The surface this nanobody covers on small ribosomal subunit protein uS8, from the Patescibacteria group, has two main parts. One is a cluster of loops presenting a proline, a tyrosine, an arginine and a pair of glycines. The other is the start of a helix, where a serine leads into a lysine and an isoleucine.

The target sequence: MTDPISDMIIRIKNAAMAGNDVVSMPQSKIKVAIADKLKQRGVVSDIASRGKNVGKTLELTLARDEKGTYKFIDVRRVSKPGCRVYFSAHDIRPIMGGTGTLLISTPKGILFGHEARQEGVGGEPLFEIW

The starting nanobody: QVQLVESGGGLVQAGGSLRLSCAASGFTVSENSMYWYRQAPGKEREWVAAIWVARGPTEYADSVKGRFTISRDNAKNTVYLQMNSLKPEDTAVYYCYVLSDDEYWGQGTQVTVSA

In silico complex, binder last:
């Protein structure tokens, strides 16, 4: 896999399209950090780790509202292999008039765009979700 | 297998300089953002400097801005931290770091700045 973050995004989008609430993927530190942020945003309702030692599986449960609708519309990859992107704290702008959320990899961890701006740190923008 | 090996730490008097090196193997430094962190005794690890992927700039914590410079030598697959105008509060173990799919830390190198 040359882009594990794109793989994660694709699995989440495919699961939502199929009406499958549970999404599985190979676990990694960056994916766990992303999953935690997606839970904070309300896109994910539960995070579980399956297996022991090497080769753990990360399971995400996608959140639904009271009408059974998933808590996101779409996801767009930003910085990717072959086309890496950097944003300074100043470069970070509200997405979709404030309704979307940027996830950005910074020296202070995986942050939302507004958190990175508040902390005064730049980073590598991973994806936008709305 | 990813490895990061720091070197260049030591004892130096306030106002002095040191250059830390981080030799990387198992990945290409020019294709990854690379970081330096430090941890003083009894304190949490804190970010010091970043050098972003090939076309990105460098970025520094406010406490070291203007005194420290991060750089890399792609031919040697090595990242450097040039530390000038050192202060006693710079005393810490300095760690090299990369996050790709998983995170990797070096073993650390001790920097001690005497008054």
């Amino acid at each position: 896999m040359t882009d594990p973050i794109s793989d994660m995004i694709i699995r989440i989008k495919n699961a939502a399209m199929a009406g499958n609430d549970v999404v599985s993927m190979p676990q990694s530190k960056i994916k766990v950090a992303i999953a935690d942020k997606l839970k904070q945003r309300g896109v994910v309702s539960d995070i579980a780790s399956r297996g022991k030692n090497v080769g753990k599986t990360l399971e995400l449960t996608l959140a639904r509202d009271e009408k059974g609708t998933y808590k996101f519309i779409d996801v767009r990859r930003v910085s990717k292999p072959g086309c890496r992107v950097y944003f300074s704290a100043h470069d970070i702008r509200p997405i979709m008039g404030g309704t979307g959320t940027l996830l950005i990899s910074t020296p202070k961890g995986i942050l939302f765009g507004h958190e990175a701006r508040q902390e005064g740190v730049g980073g590598e923008p991973l994806f936008e979700i709305w | 297998q990813v490895q990061l090996v720091e070197s260049g730490g030591g004892l130096v008097q306030a106002g002095g300089s040191l250059r830390l090196s981080c030799a990387a193997s198992g990945f290409t430094v020019s294709e990854n953002s690379m970081y330096w962190y430090r941890q003083a005794p009894g304190k949490e690890r804190e970010w010091v400097a970043a050098i972003w992927v090939a076309r990105g700039p460098t970025e520094y914590a406010d406490s070291v801005k203007g005194r420290f410079t991060i750089s890399r030598d792609n031919a040697k697959n090595t990242v450097y931290l040039q530390m000038n105008s050192l202060k006693p509060e710079d005393t810490a173990v300095y760690y090299c770091y990369v996050l790709s799919d998983d995170e990797y830390w070096g073993q650390g190198t001790q920097v001690t700045v005497s008054a």

Numbering runs sequentially along each chain, with no antibody scheme. The binder's CDR1, CDR2 and nearby framework meet the loops around target Tyr86 and Pro107, while CDR3 meets target Ser28, Lys29 and Ile30. All structures and binding effects here are computed, and only experiments could confirm them. Each design modifies the best so far, the incumbent, which is initially the starting nanobody.

## Design 1: L99S+S100I

In CDR3, Leu99 rests against target Ile30, which binder Ser100 only grazes. Judged against the incumbent, the L99S+S100I variant's predicted hold is far looser. No reliable bound arrangement emerges. Losing leucine's hydrophobic contact is a plausible cause, though the two changes cannot be separated.

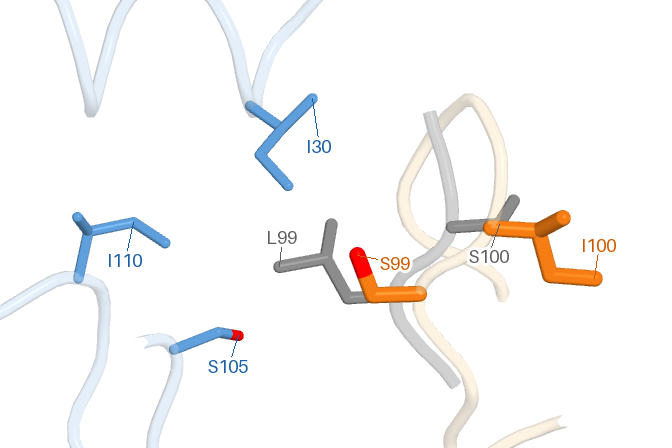
L99S+S100I, with old side chains in gray, new ones in orange, and target Ile30, Ser105 and Ile110 in blue. Only one of the repeated predictions is pictured each time, with dashes for its possible hydrogen bonds; the text follows the consensus of the predictions, so the two can differ.

## Design 2: W52V+L99A

Trp52 in CDR2 lies across target Tyr86, Pro107, Gly122 and Gly123, while binder Leu99 meets target Ile30. For the W52V+L99A variant, predicted binding deteriorates sharply. The binder cannot be placed with confidence, perhaps because the smaller side chains withdraw nonpolar surface from both parts of the site at once.

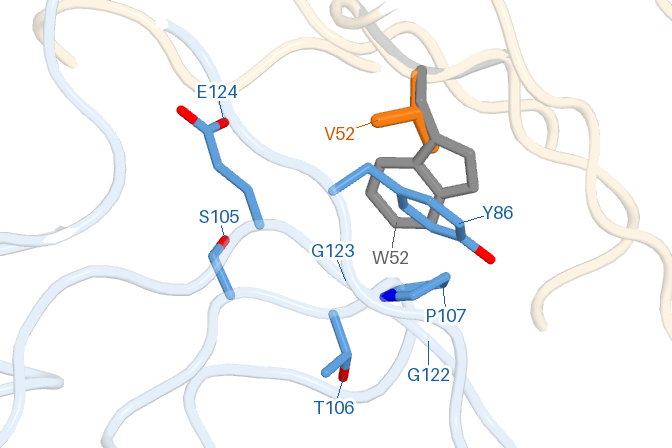
W52V laid onto the earlier design's pose, with target residues including Tyr86, Pro107, Gly122 and Gly123.

## Design 3: A54G

Ala54 in CDR2 has no consistent contact with the target. Under A54G, the interface is expected to become weaker. Glycine finds no lasting partner either, so contacts do not explain the result. Its extra backbone freedom may make the loop harder to hold in shape.

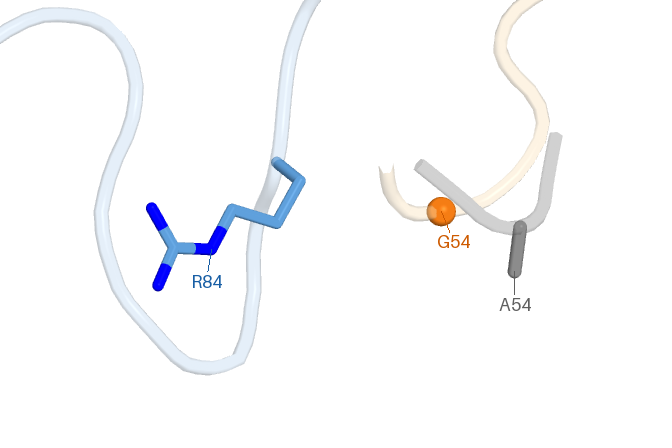
A54G, shown with target Arg84.

## Design 4: V53E

Val53 in CDR2 leans on target Arg84. With V53E, the modelled complex seems more loosely bound. The glutamate keeps that contact and adds a salt bridge to the arginine, but it also lands near target Glu124. Repulsion between the two acids may outweigh the new ion pair, since a charge feels all its neighbours.

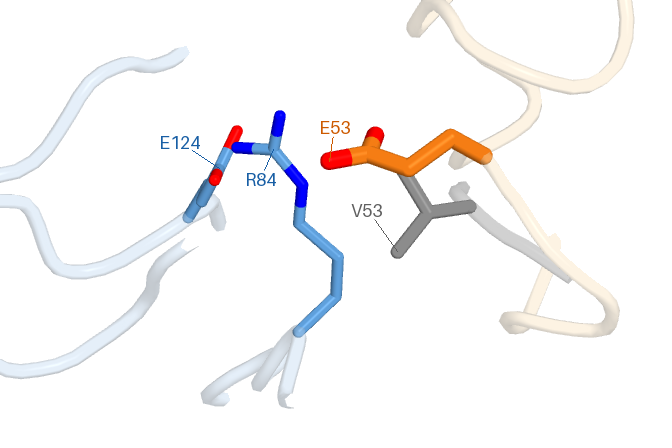
V53E, shown with target Arg84 and Glu124.

## Design 5: D101Q

Asp101 in CDR3 nestles against target Pro4 and Ser28. It hydrogen-bonds to that serine through both side chain and backbone, and its backbone also bonds to those of target Lys29 and Ile30. With D101Q, the binder is predicted to grip far worse, and its position becomes uncertain. A short, negative side chain suits the partial positive charge at a helix's start, and longer, neutral glutamine probably fits poorly there.

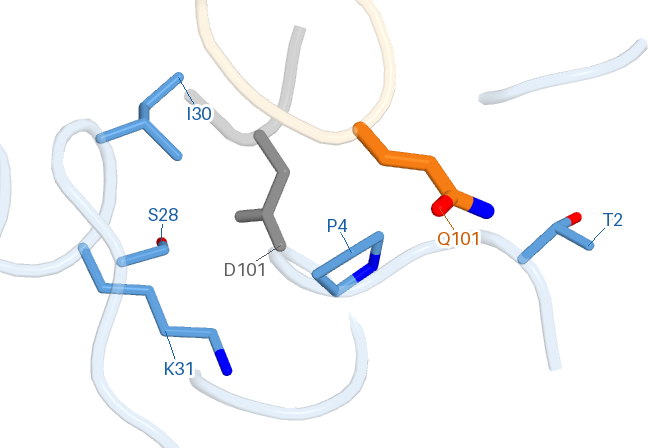
D101Q among target Thr2, Pro4, Ser28, Ile30 and Lys31.

## Design 6: E31Q

Glu31 in CDR1 only brushes target Arg84. After E31Q, the computed complex holds together about as before, and the incumbent stays. Glutamine's contact is equally faint, suggesting that the charge here contributes little.

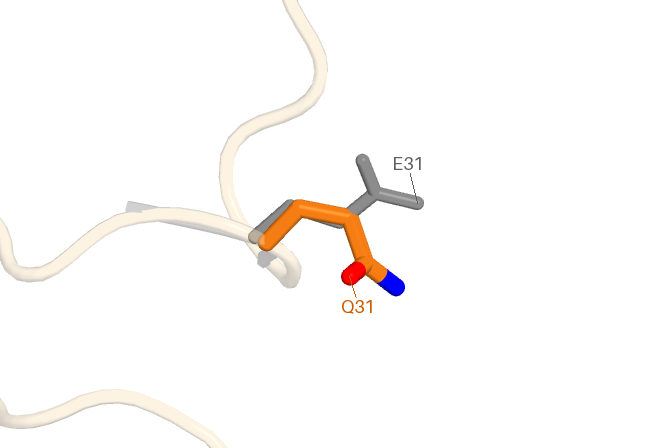
E31Q, with no target residue near enough to draw.

## Design 7: Y35D

Tyr35 in CDR1 presses against target Pro107. Compared with the incumbent, the Y35D variant's predicted hold is much looser. Aspartate makes no stable contact, and the binder shifts. Framework Tyr37 loses its hydrogen bond to the proline's backbone, framework Trp47 loses its packing there, and binder Trp52 leaves target Gly122. Aromatic rings pair well with proline, and this one seems to position its neighbours too.

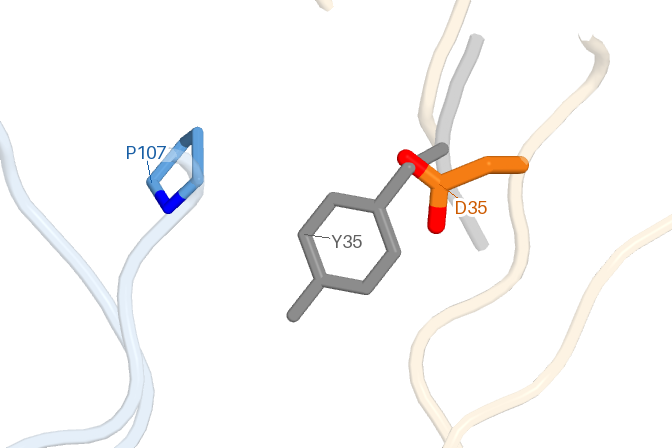
Y35D, shown with target Pro107.

## Design 8: L99K+D102E

In CDR3, Leu99 contacts target Ile30, while Asp102 sits against target Ser28 and Lys29 and hydrogen-bonds to the lysine's backbone. For L99K+D102E, binding is predicted to deteriorate. The new lysine merely skims target Ser105, Thr106 and Ile110, and the glutamate hardly engages the aspartate's former partners. Binder Asp101 also loses its backbone bond to target Ile30. Either longer side chain could be unsettling the loop.

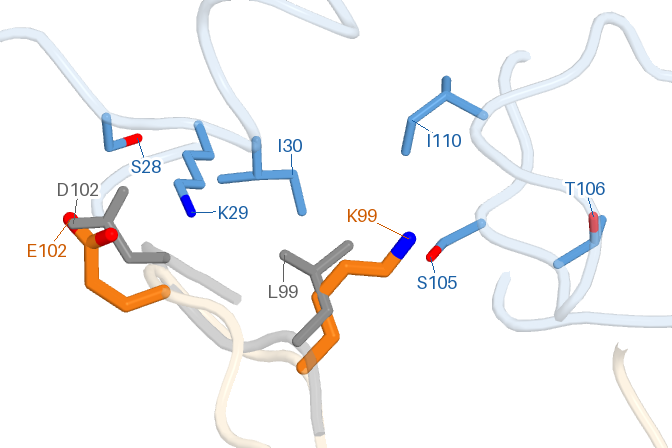
L99K+D102E with target Ser28, Lys29, Ile30, Ser105, Thr106 and Ile110.

## Design 9: E103N

Glu103 in CDR3 lies along target Lys29 and forms a salt bridge with it. Under E103N, the modelled interface becomes much weaker, with no trustworthy placement of the binder. Shorter and uncharged, asparagine cannot supply the ion pair, which likely helps secure CDR3.

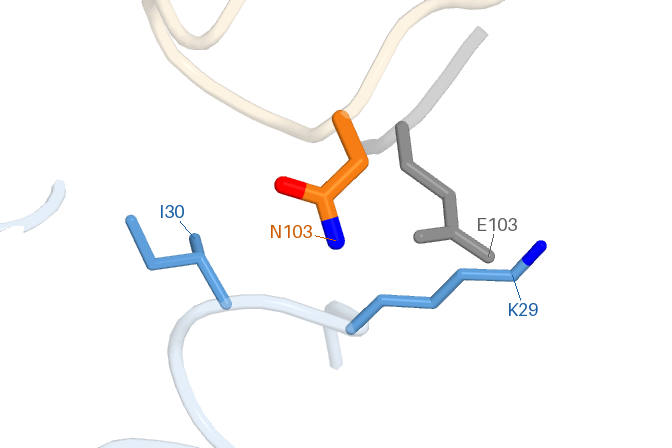
E103N, shown with target Lys29 and Ile30.

## Design 10: D101N

Binder Asp101, which touches target Pro4 and bonds to Ser28, Lys29 and Ile30, becomes an amide of nearly the same shape. With D101N, the predicted complex seems far more loosely bound. No convincing binding mode is found. Since size is preserved, the site appears to need the carboxylate's charge or its pattern of hydrogen-bond acceptors.

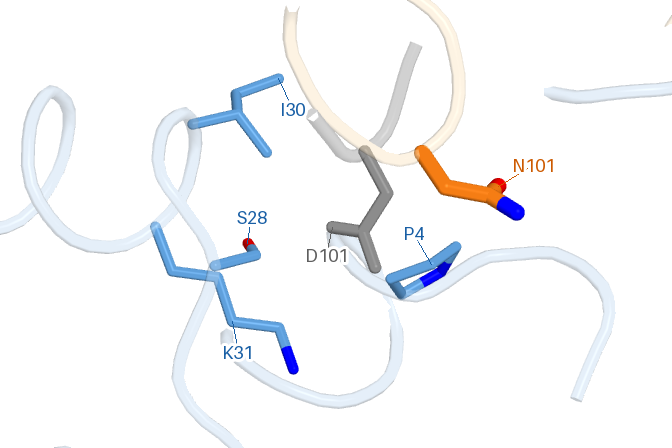
D101N among target Pro4, Ser28, Ile30 and Lys31.

## Design 11: S33N+V53P

Ser33 in CDR1 scarcely reaches target Glu124, and Val53 in CDR2 rests on target Arg84. With S33N+V53P, the binder is predicted to grip better, and it becomes the incumbent. Binder Asn33 now hydrogen-bonds to the glutamate and Pro53 keeps the arginine contact, although Trp52 slips off target Gly122. Asparagine's longer reach may help, as may proline's stiffening of the loop, but neither change is tested alone.

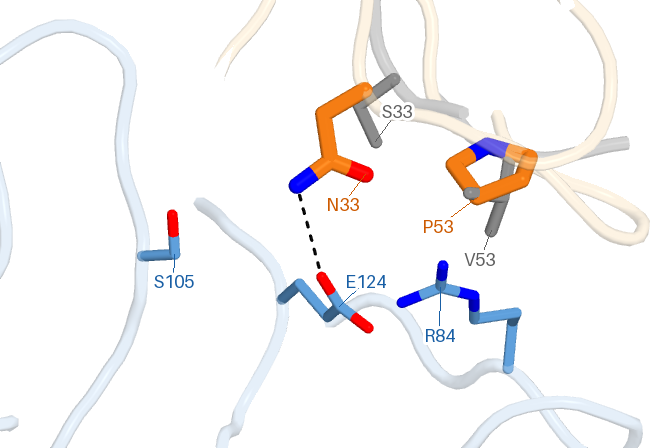
S33N+V53P with target Arg84, Ser105 and Glu124.

## Design 12: S100P

Ser100 in CDR3 makes only glancing contact with target Ile30. Owing to S100P, the modelled complex strengthens, and the change joins the incumbent. Proline just brushes target Pro4, so contacts offer little explanation. It may instead steady the backbone between binder Leu99 and Asp101, lowering the cost of ordering the loop.

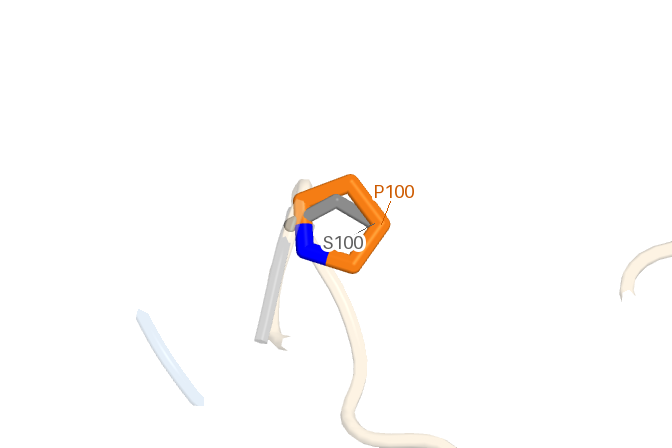
S100P, with no target residue close enough to show.

## Design 13: P53Q+D101V

Binder Pro53 sits against target Arg84, while binder Asp101 touches target Pro4 and bonds to the stretch from Ser28 to Ile30. Judged against the incumbent, the P53Q+D101V variant's computed hold is far looser. Glutamine still meets the arginine, but valine retains only the backbone bond to target Ile30. The lost aspartate network is the likelier cause, given designs 5 and 10, though removing the proline may also count.

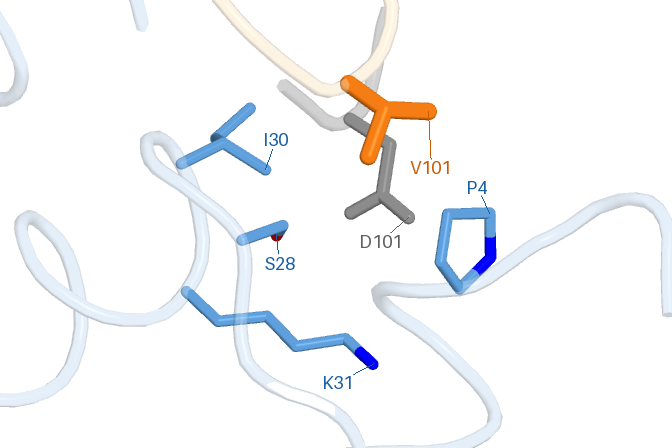
D101V among target Pro4, Ser28, Ile30 and Lys31.

## Design 14: L99E

Binder Leu99, the partner of target Ile30, now changes alone. For the L99E variant, predicted binding deteriorates greatly, leaving no dependable picture of the complex. A carboxylate is probably costly to bury against isoleucine. A need for a sizeable hydrophobic residue would also fit the earlier designs carrying serine, alanine or lysine here.

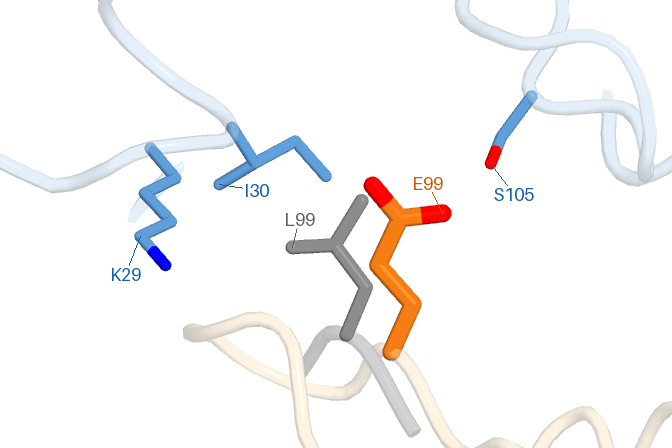
L99E with target Lys29, Ile30 and Ser105.

## Design 15: P57A

Pro57 in CDR2 lies against target Tyr86. Under P57A, the interface is expected to become stronger, making this the incumbent. Alanine keeps the tyrosine contact, binder Trp52 regains target Gly122, and binder Ala54 gains contacts with target Val85 and Tyr86. Releasing proline's constraint seems to let the loop settle closer.

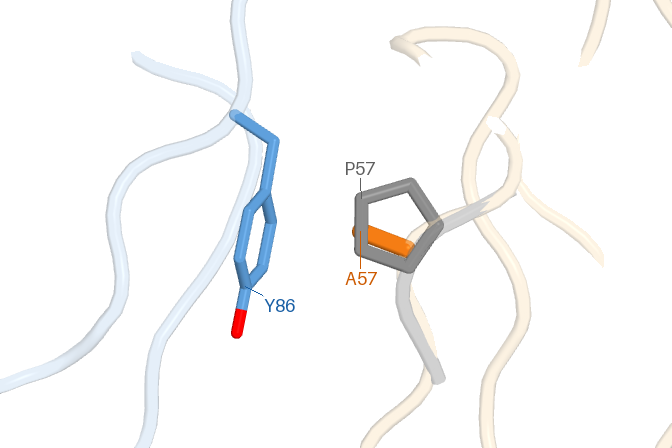
P57A, shown with target Tyr86.

## Design 16: A54S

Binder Ala54 now tucks against target Arg84, Val85 and Tyr86. With A54S, the modelled complex seems about as tightly bound, so the incumbent keeps alanine. Serine retains only the valine contact, a loss the outcome does not reflect. Taken with A54G, this suggests that having a small side chain to restrain the backbone matters more than its exact contacts.

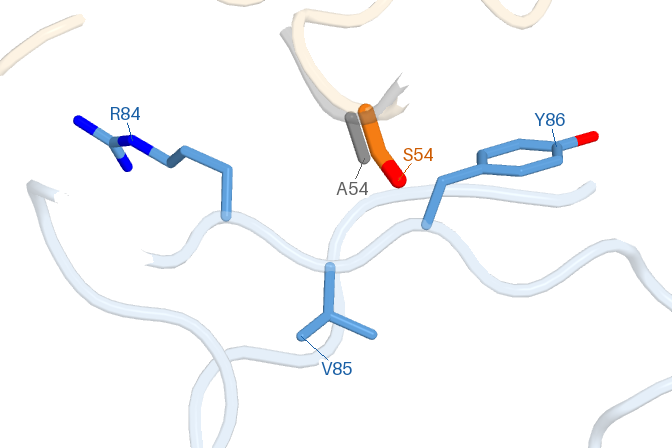
A54S with target Arg84, Val85 and Tyr86.

## What this target wants

The best design overall is design 15, which carries S33N+V53P+P57A+S100P and is predicted to bind far better than the starting nanobody, with a confidently modelled interface.

Its sequence: QVQLVESGGGLVQAGGSLRLSCAASGFTVSENNMYWYRQAPGKEREWVAAIWPARGATEYADSVKGRFTISRDNAKNTVYLQMNSLKPEDTAVYYCYVLPDDEYWGQGTQVTVSA

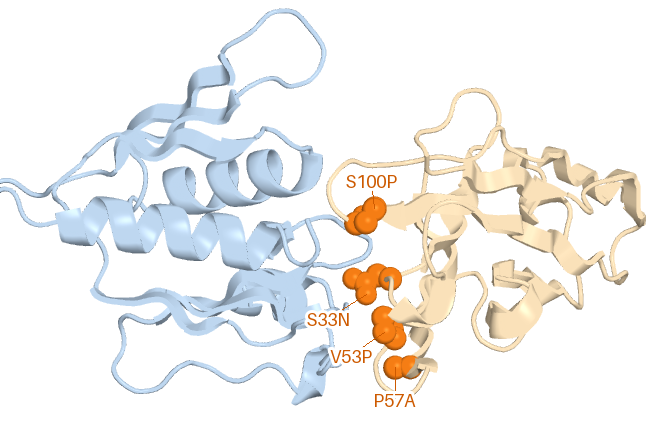
The whole final complex, with the target in pale blue, the binder in pale orange and the side chains that differ from the start as orange spheres.

At the target's loops, the predictions favor aromatic side chains. Binder Tyr35, Trp47 and Trp52 surround target Pro107, and binder Tyr37 bonds to its backbone. Binder Glu59, never varied, adds hydrogen bonds to target Tyr86 and Gly122. At the helix, they favor three CDR3 side chains: hydrophobic Leu99 against target Ile30, short, acidic Asp101 at target Ser28, and Glu103 paired with target Lys29. Binder Asp102 supports them by bonding to that lysine's backbone.

Around these anchors, the predicted gains come from modest adjustments to the binder: Asn33 and Pro53 together, proline at 100, and alanine at 57. Proline appears to help in one place and hinder in another, so rigidity needs judging position by position. The predictions argue against glycine at binder position 54, an acid at 53 close to target Glu124, charged replacements for the binder's Tyr35 or Leu99, and neutral replacements for its Asp101 or Glu103, even one as similar in shape as asparagine is to aspartate.